# Mutating a minibinder against a secreted Paracoccaceae protein

The target is a secreted protein from the Paracoccaceae, or possibly one domain of it.

Target sequence: MKKLSFATALALVLAAGPGSAFTASNGLQVTDQGGGTFLVAYGGKSGPRAFWCAAGDYARRVLGLRVTDNLWRMSEPPRGAGQGVIFSVSPQGAATDAGIARFGPPSGRFSVGRAQNYCNDPADMVRED

Its site combines arginines (R49, R102, R109, R114), nonpolar loop residues (V67, F103) and a polar stretch from Q116 to D121. The binder, an 80-residue miniprotein, meets it mainly through helices 3 and 4.

Starting binder: DEIEELFRRYSKSYPNLSGLFRDLLAFLRRKKKKGPLRKEDFTSDAVEKFLNYKREKYNRSLSGRTSESFYSAVGRILRQ

Predicted structure:
């Protein structure tokens, strides 16, 4: 374990490099952060729906989660200009609000299926212009 | 009577959502098993489960715009 821990840590760092980036269906980049967390980077979209779309897409296509599984936003809204949003597959340390208006008590959680439903909104697509 | 009738009336004003309202009421009634539906049965989590159920059972997805409109409409009805 001791020697394997050194090699494993180094291998994970190398594996987390450029080859681990994922381009979501709306054009936002998603990078594994370890421990069940991942970063959706700012990519010209400013609305929270775009970040949730990318998180849901990553959860489905990279993590293999089901639509009934959950995602948690890890930073309190609002997002600062140019900043990304970190999401997690676990509730520990989650924000208290998802950044999207909802009826009932605020929550930093959406199901993967709910997050994916924010994809395919033309207003949330990343533009090349 | 009152909450279900309100939902039925509201759905007639929004033809693009009327099927979703009908199906939501059916979904919640099946889950409730006894007694009339109440406002407390229409939680945001319950609507989320309903939409995931439809997606999985019928292999159908809503656009983000349609699903958001539906969540907002449910919230508006509940605040009546």
């Amino acid at each position: 374990m001791k020697k394997l821990s050194f090699a494993t840590a180094l291998a994970l760092v190398l594996a987390a490099g450029p080859g681990s980036a994922f381009t979501a269906s709306n054009g936002l980049q998603v990078t594994d952060q370890g421990g069940g967390t991942f970063l959706v980077a700012y990519g010209g979209k400013s609305g929270p729906r775009a970040f949730w779309c990318a998180a849901g897409d990553y959860a489905r296509r990279v993590l293999g989660l089901r639509v009934t599984d959950n995602l948690w936003r890890m930073s309190e809204p609002p997002r600062g200009a140019g900043q990304g949003v970190i999401f997690s597959v676990s509730p520990q340390g989650a924000a208290t609000d998802a950044g999207i208006a909802r009826f009932g008590p605020p929550s930093g959680r959406f199901s993967v299926g709910r997050a994916q439903n924010y994809c395919n909104d033309p207003a949330d697509m990343v533009r090349e212009d | 009577d009152e909450i279900e009738e309100l939902f039925r009336r509201y759905s007639k004003s929004y033809p693009n959502l009327s099927g979703l309202f009908r199906d939501l009421l059916a979904f919640l009634r099946r889950k409730k098993k006894k007694g009339p539906l109440r406002k407390e049965d229409f939680t945001s989590d319950a609507v989320e489960k309903f939409l995931n159920y439809k997606r999985e059972k019928y292999n159908r997805s809503l656009s983000g715009r349609t699903s958001e409109s539906f969540y907002s409409a449910v919230g508006r009805i509940l605040r009546q």

Every structure and outcome here is a prediction, with no binding experiment behind it. Each trial mutates the binder and is compared with the baseline, the best design so far.

## L62P + R65I + E68L + G75Y

What do these loop and helix 4 mutations do? They bring a large predicted loss. Binder R65 and E68 start out salt-bridged to target D121 and R49, and E68 also hydrogen-bonds to target Y118. Isoleucine and leucine can do neither, but the variant has no reliable pose, so the blame cannot be divided.

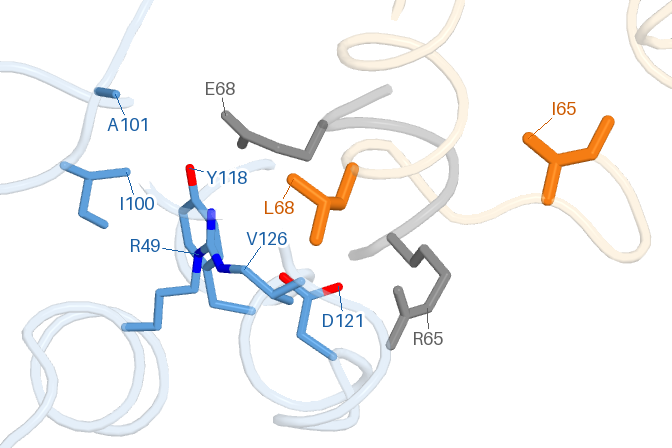
Binder E68L and R65I near target R49, Y118 and D121, with old side chains gray, new ones orange and target residues blue. Only one of the repeated predictions is pictured each time, with dashes for its possible hydrogen bonds; only those that persist from model to model count as bonds in the text.

## E48G + N52F + R65I + G75Y

How does a set spanning both helices fare? It scores far below the baseline, with no dependable placement. On helix 3, glycine removes E48's salt bridges to target R109 and R114, while phenylalanine cannot make N52's hydrogen bonds to target S111 and the V67 backbone. Either could contribute, as could the helix 4 mutations.

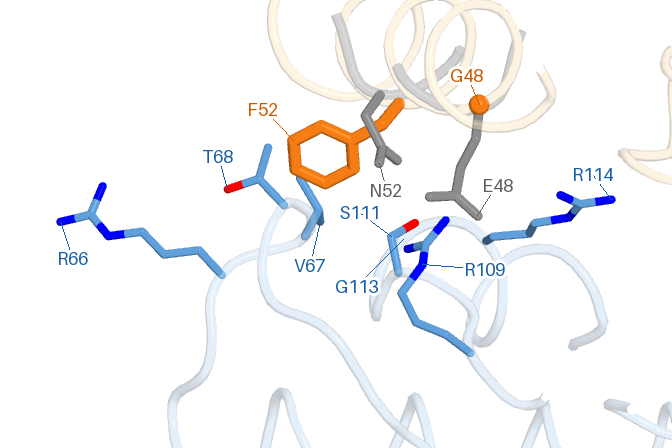
N52F and E48G, overlaid on the earlier pose, near target V67, R109, S111 and R114.

## S44D

What if serine 44 on helix 3 becomes aspartate? Predicted affinity rises, and S44D joins the baseline. The serine's hydrogen bonds to target R102 and R114 become salt bridges, and the aspartate also hydrogen-bonds to the target F103 backbone. Nearby, binder V47 now rests against F103 and binder Y71 hydrogen-bonds to R114. A small acid between arginines probably gains by matching their charge.

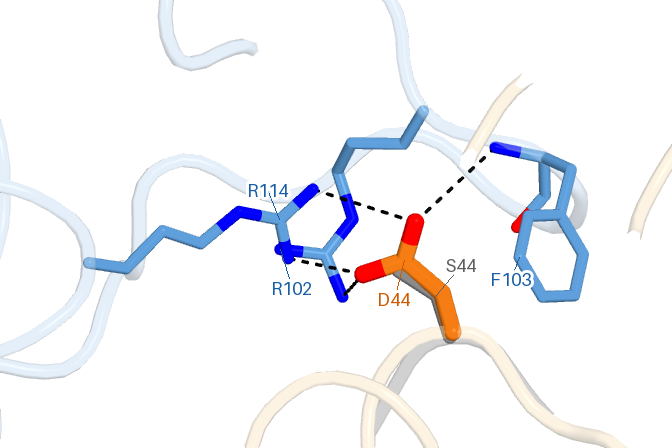
S44D beside target R102, F103 and R114.

## Y71A

What happens when tyrosine 71 on helix 4 shrinks to alanine? The mutation is predicted to be very harmful, and the binder loses its defined pose. The tyrosine lies against target F103 and R114, hydrogen-bonding to the latter. An aromatic ring suits both a phenyl group and an arginine's flat, charged end, and a methyl is probably too small to replace it.

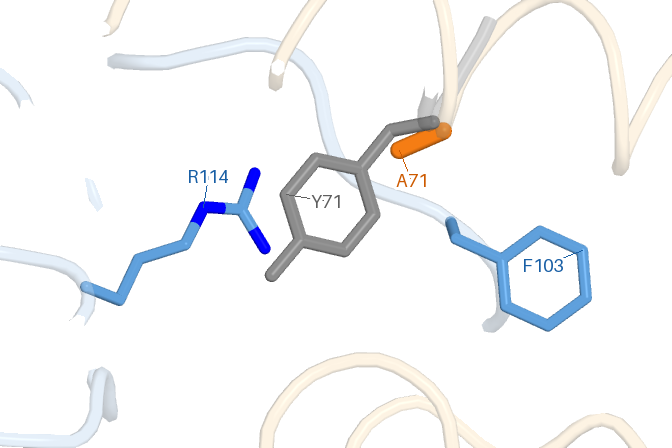
Y71A with target F103 and R114.

## E48I + R55I + E68D + Y71R

Where does this reshuffling of charges lead? To a large predicted loss and an uncertain pose. The isoleucines remove E48's salt bridges and R55's hydrogen bond to target Q116, while Y71R puts positive charge where the ring met target R114. E68D shortens an acid, and no effect can be singled out.

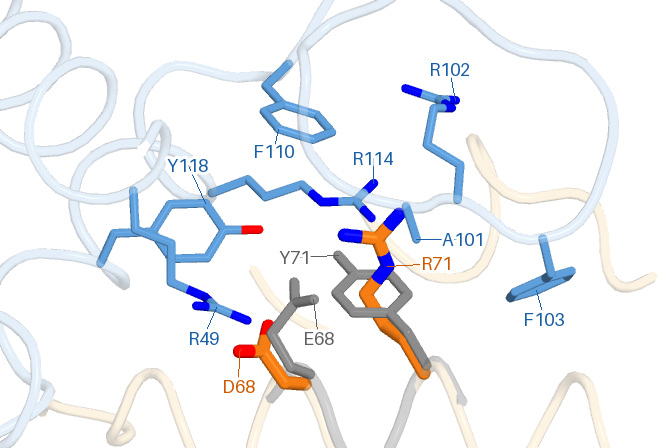
E68D and Y71R, overlaid on the earlier pose, near target R49, F103, R114 and Y118.

## N52T + S63H + G64F + R65K

What comes of altering position 52 and the turn into helix 4? The set is computed to be strongly unfavorable. Binder T52 still touches target V67 but lacks the asparagine's hydrogen bonds. Position 64 loses its backbone hydrogen bond to target N117, H63 finds no lasting partner, and K65 only grazes target N120 and D121. The thinner polar network may explain the drop.

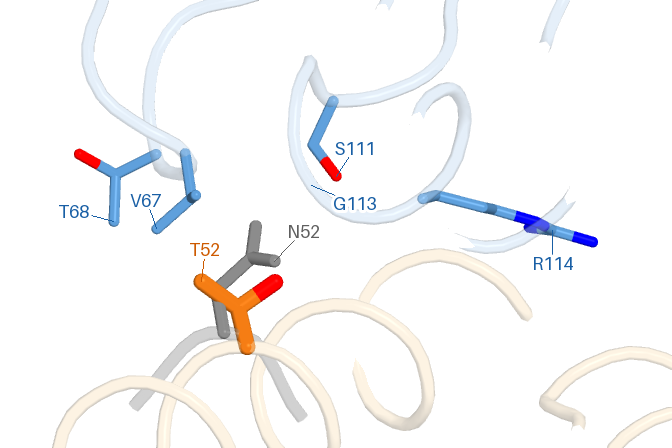
N52T near target V67, T68 and S111.

## E48D + G64L + R65L + E68D

How do shorter acids combine with added leucines? Predicted affinity falls sharply. Binder D48 hydrogen-bonds to target S111 but no longer forms salt bridges with R109 and R114, suggesting that reach matters. L64 loses the backbone link to target N117, and L65 leaves target D121. Binder D68 pairs with target R49, but gives up Y118 and sits near the like-charged D121. These effects cannot be separated.

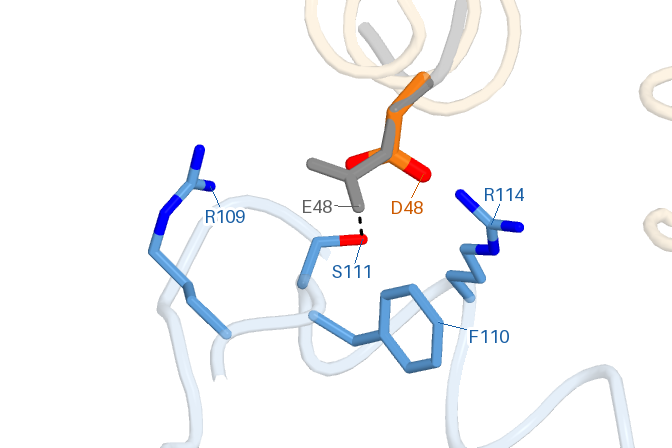
E48D near target R109, S111 and R114.

## V47F

What does phenylalanine do at position 47 of helix 3? It scores far below the baseline, with no trustworthy pose. The valine sits against target F103, so a much larger ring plausibly crowds that contact.

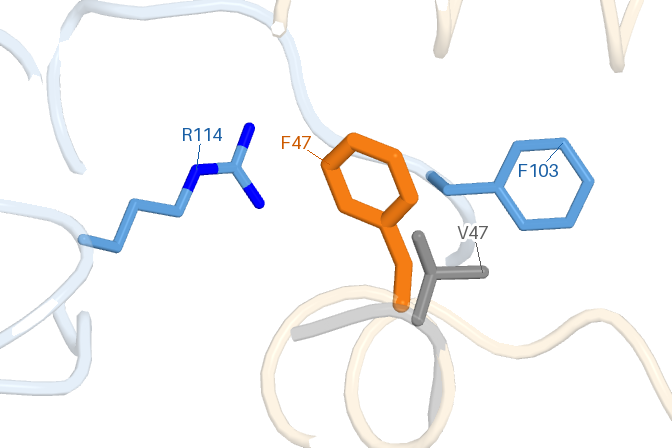
V47F beside target F103 and R114.

## E48R

And if the charge at position 48 is reversed? The predicted loss is large, and no clear pose emerges. The glutamate pairs with target R109 and R114 and hydrogen-bonds to the S111 backbone. An arginine would probably be repelled by those same arginines.

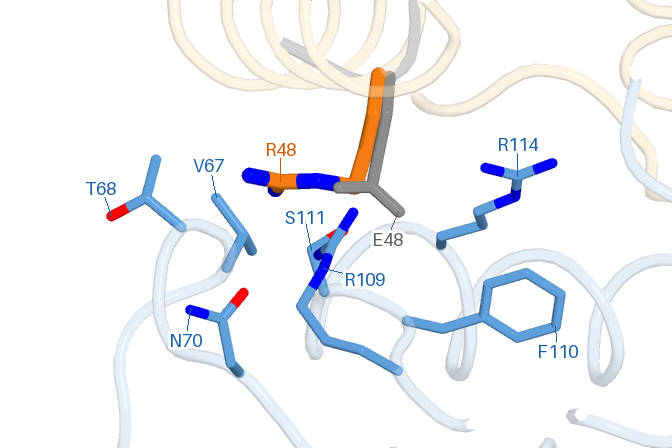
E48R, overlaid on the earlier pose, near target R109, S111 and R114.

## D44W + G64T + E68Y + V74I

How does the interface respond to bulkier residues? They are computed to be highly unfavorable, leaving the placement unresolved. Tryptophan removes D44's salt bridges to target R102 and R114. The other mutations enlarge residues that meet target N117, Y118 and F103, so lost charge and crowding are both plausible causes.

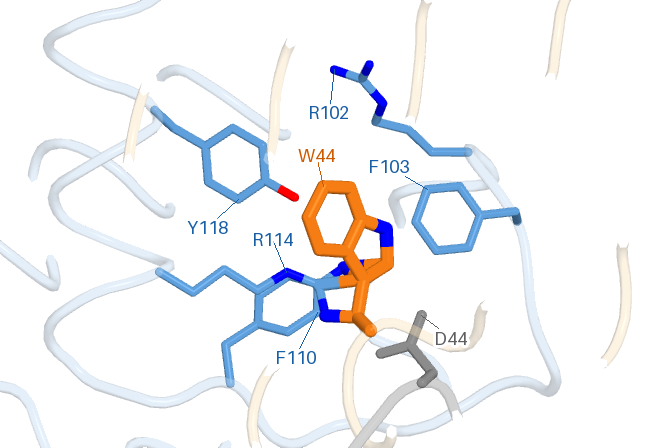
D44W near target R102, F103 and R114.

## D44K

What about lysine at position 44? Predicted affinity falls steeply, without a credible pose. Lysine brings positive charge to target R102 and R114. With aspartate ahead of serine and lysine far behind, charge matching is the likely explanation.

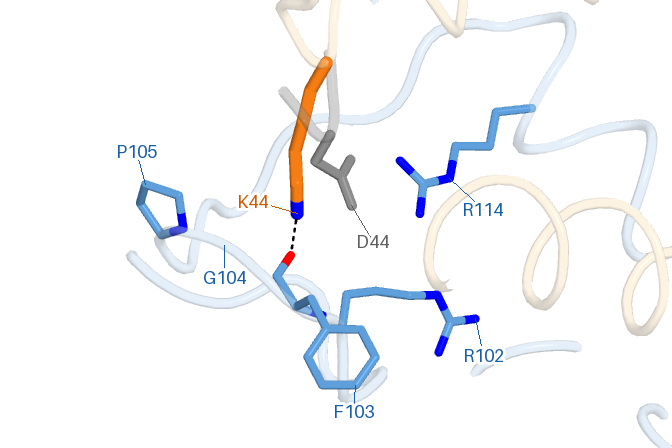
D44K near target R102, F103 and R114.

## L78F

Does phenylalanine at the end of helix 4 change anything? It is predicted to be harmless but no better, and is not kept. The leucine touches target F103, whereas the ring makes no persistent contact. Binder G64's backbone bond to target N117 also disappears. The contacts do not explain why these losses cost so little.

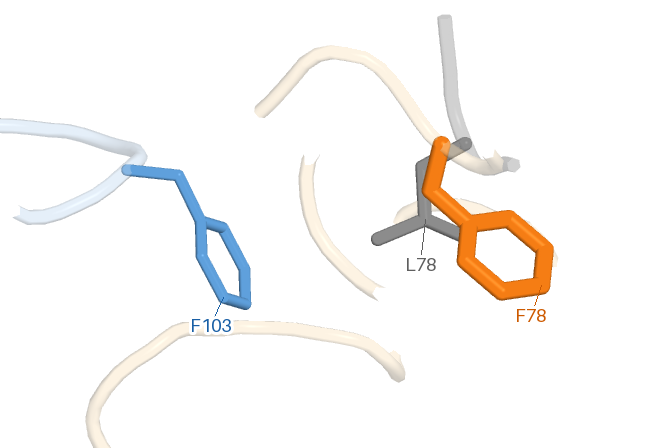
L78F with target F103.

## Y71T

How does threonine compare with tyrosine at position 71? It is predicted to be severely harmful, with no settled pose. Threonine has a hydroxyl but lacks the ring and reach that meet target F103 and R114. Together with Y71A, this suggests the position needs a broad side chain.

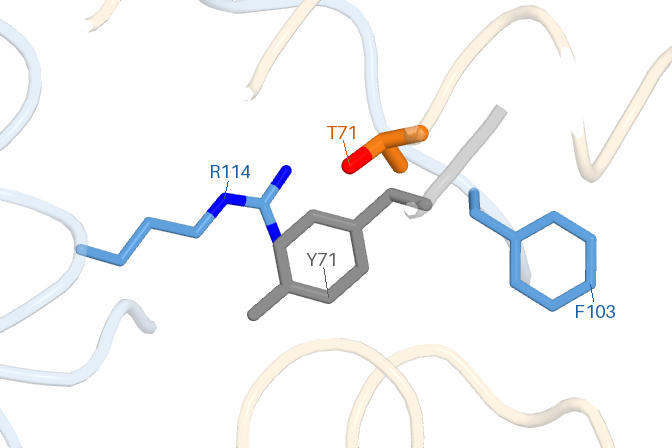
Y71T with target F103 and R114.

## N52D

What if asparagine 52 becomes its acidic counterpart? It scores about level with the baseline, which stays unchanged. Aspartate keeps the contact with target V67 and the hydrogen bond to S111, but not the bond to V67's backbone. Binder R55 gains a hydrogen bond to target N117 and is no longer close to the like-charged target R60. These changes may cancel.

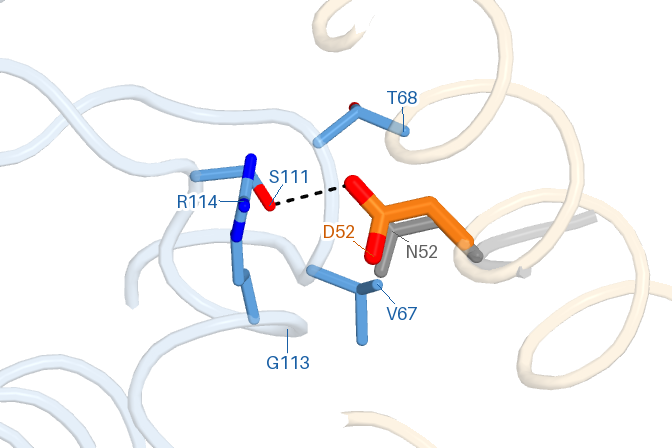
N52D near target V67, T68 and S111.

## D44L + E48Y + E68L + Y71D

What follows when acids become uncharged and tyrosine 71 becomes acidic? The variant scores far below the baseline and cannot be placed reliably. It removes the carboxylates facing target R102, R109 and R114, the hydrogen bond to target Y118, and the ring against target F103. Any of these could contribute.

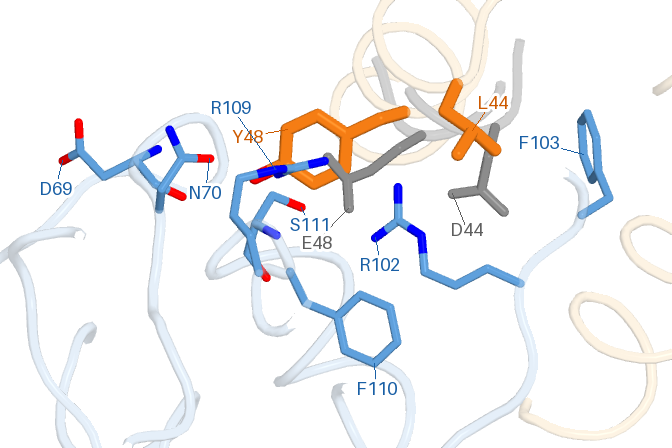
E48Y and D44L, overlaid on the earlier pose, near target R102, F103, R109 and S111.

## N52D + S61Q + E68D + Y71F

What do these mutations across helix 3, the loop and helix 4 produce? A predicted gain, and all are carried forward. Binder D68 forms a salt bridge with target R49 while keeping the glutamate's contacts with Y118. F71 stays against target F103 and R114, suggesting the tyrosine's hydroxyl is dispensable here. D52 behaves as it did alone, and Q61 only brushes target N120. Binder R55 gains a hydrogen bond to target N117, and the binder G64 backbone gains one to target D121.

No single mutation can take the credit: N52D alone made little difference, and E68D also appeared in sets with large predicted losses.

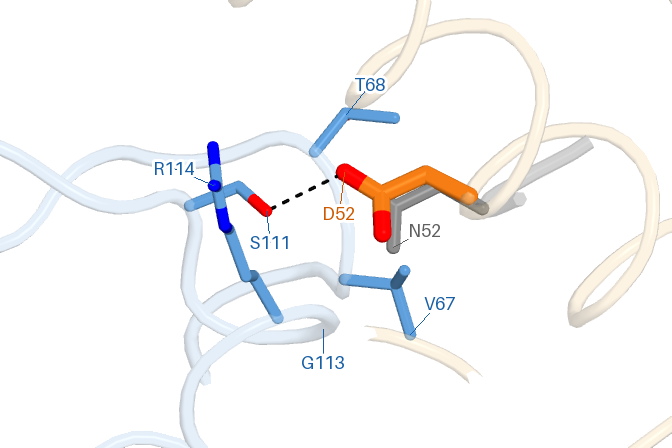
N52D beside target V67, T68 and S111.

## What this target wants

The best design carries S44D + N52D + S61Q + E68D + Y71F. It scores far above the start and has a confidently predicted interface.

Final binder: DEIEELFRRYSKSYPNLSGLFRDLLAFLRRKKKKGPLRKEDFTDDAVEKFLDYKREKYNRQLSGRTSDSFFSAVGRILRQ

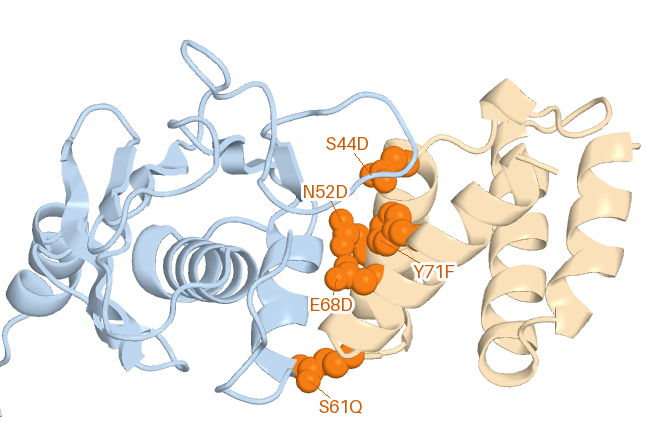
The final complex, with the target pale blue, the binder pale orange and side chains that differ from the start as orange spheres.

The predictions favor acids facing the target's arginines: binder D44 at R102 and R114, the longer E48 at R109 and R114, and D45, never mutated, at R102 and R109. They favor an aromatic ring at binder position 71 against target F103 and R114, with compact V47 alongside. Binder V74 and L78 complete the nonpolar patch, though 78 appears tolerant.

Elsewhere, the best models have asparagine or aspartate at binder position 52 for target S111, R55 for target Q116 and N117, G64 for backbone hydrogen bonds, and an acid at 68 near target R49 and Y118. Support for 55, 64 and 68 is weaker, since they changed only in combinations.

The predictions most clearly disfavor positive charge at binder positions 44 or 48, a bulky ring at 47, and a small side chain at 71.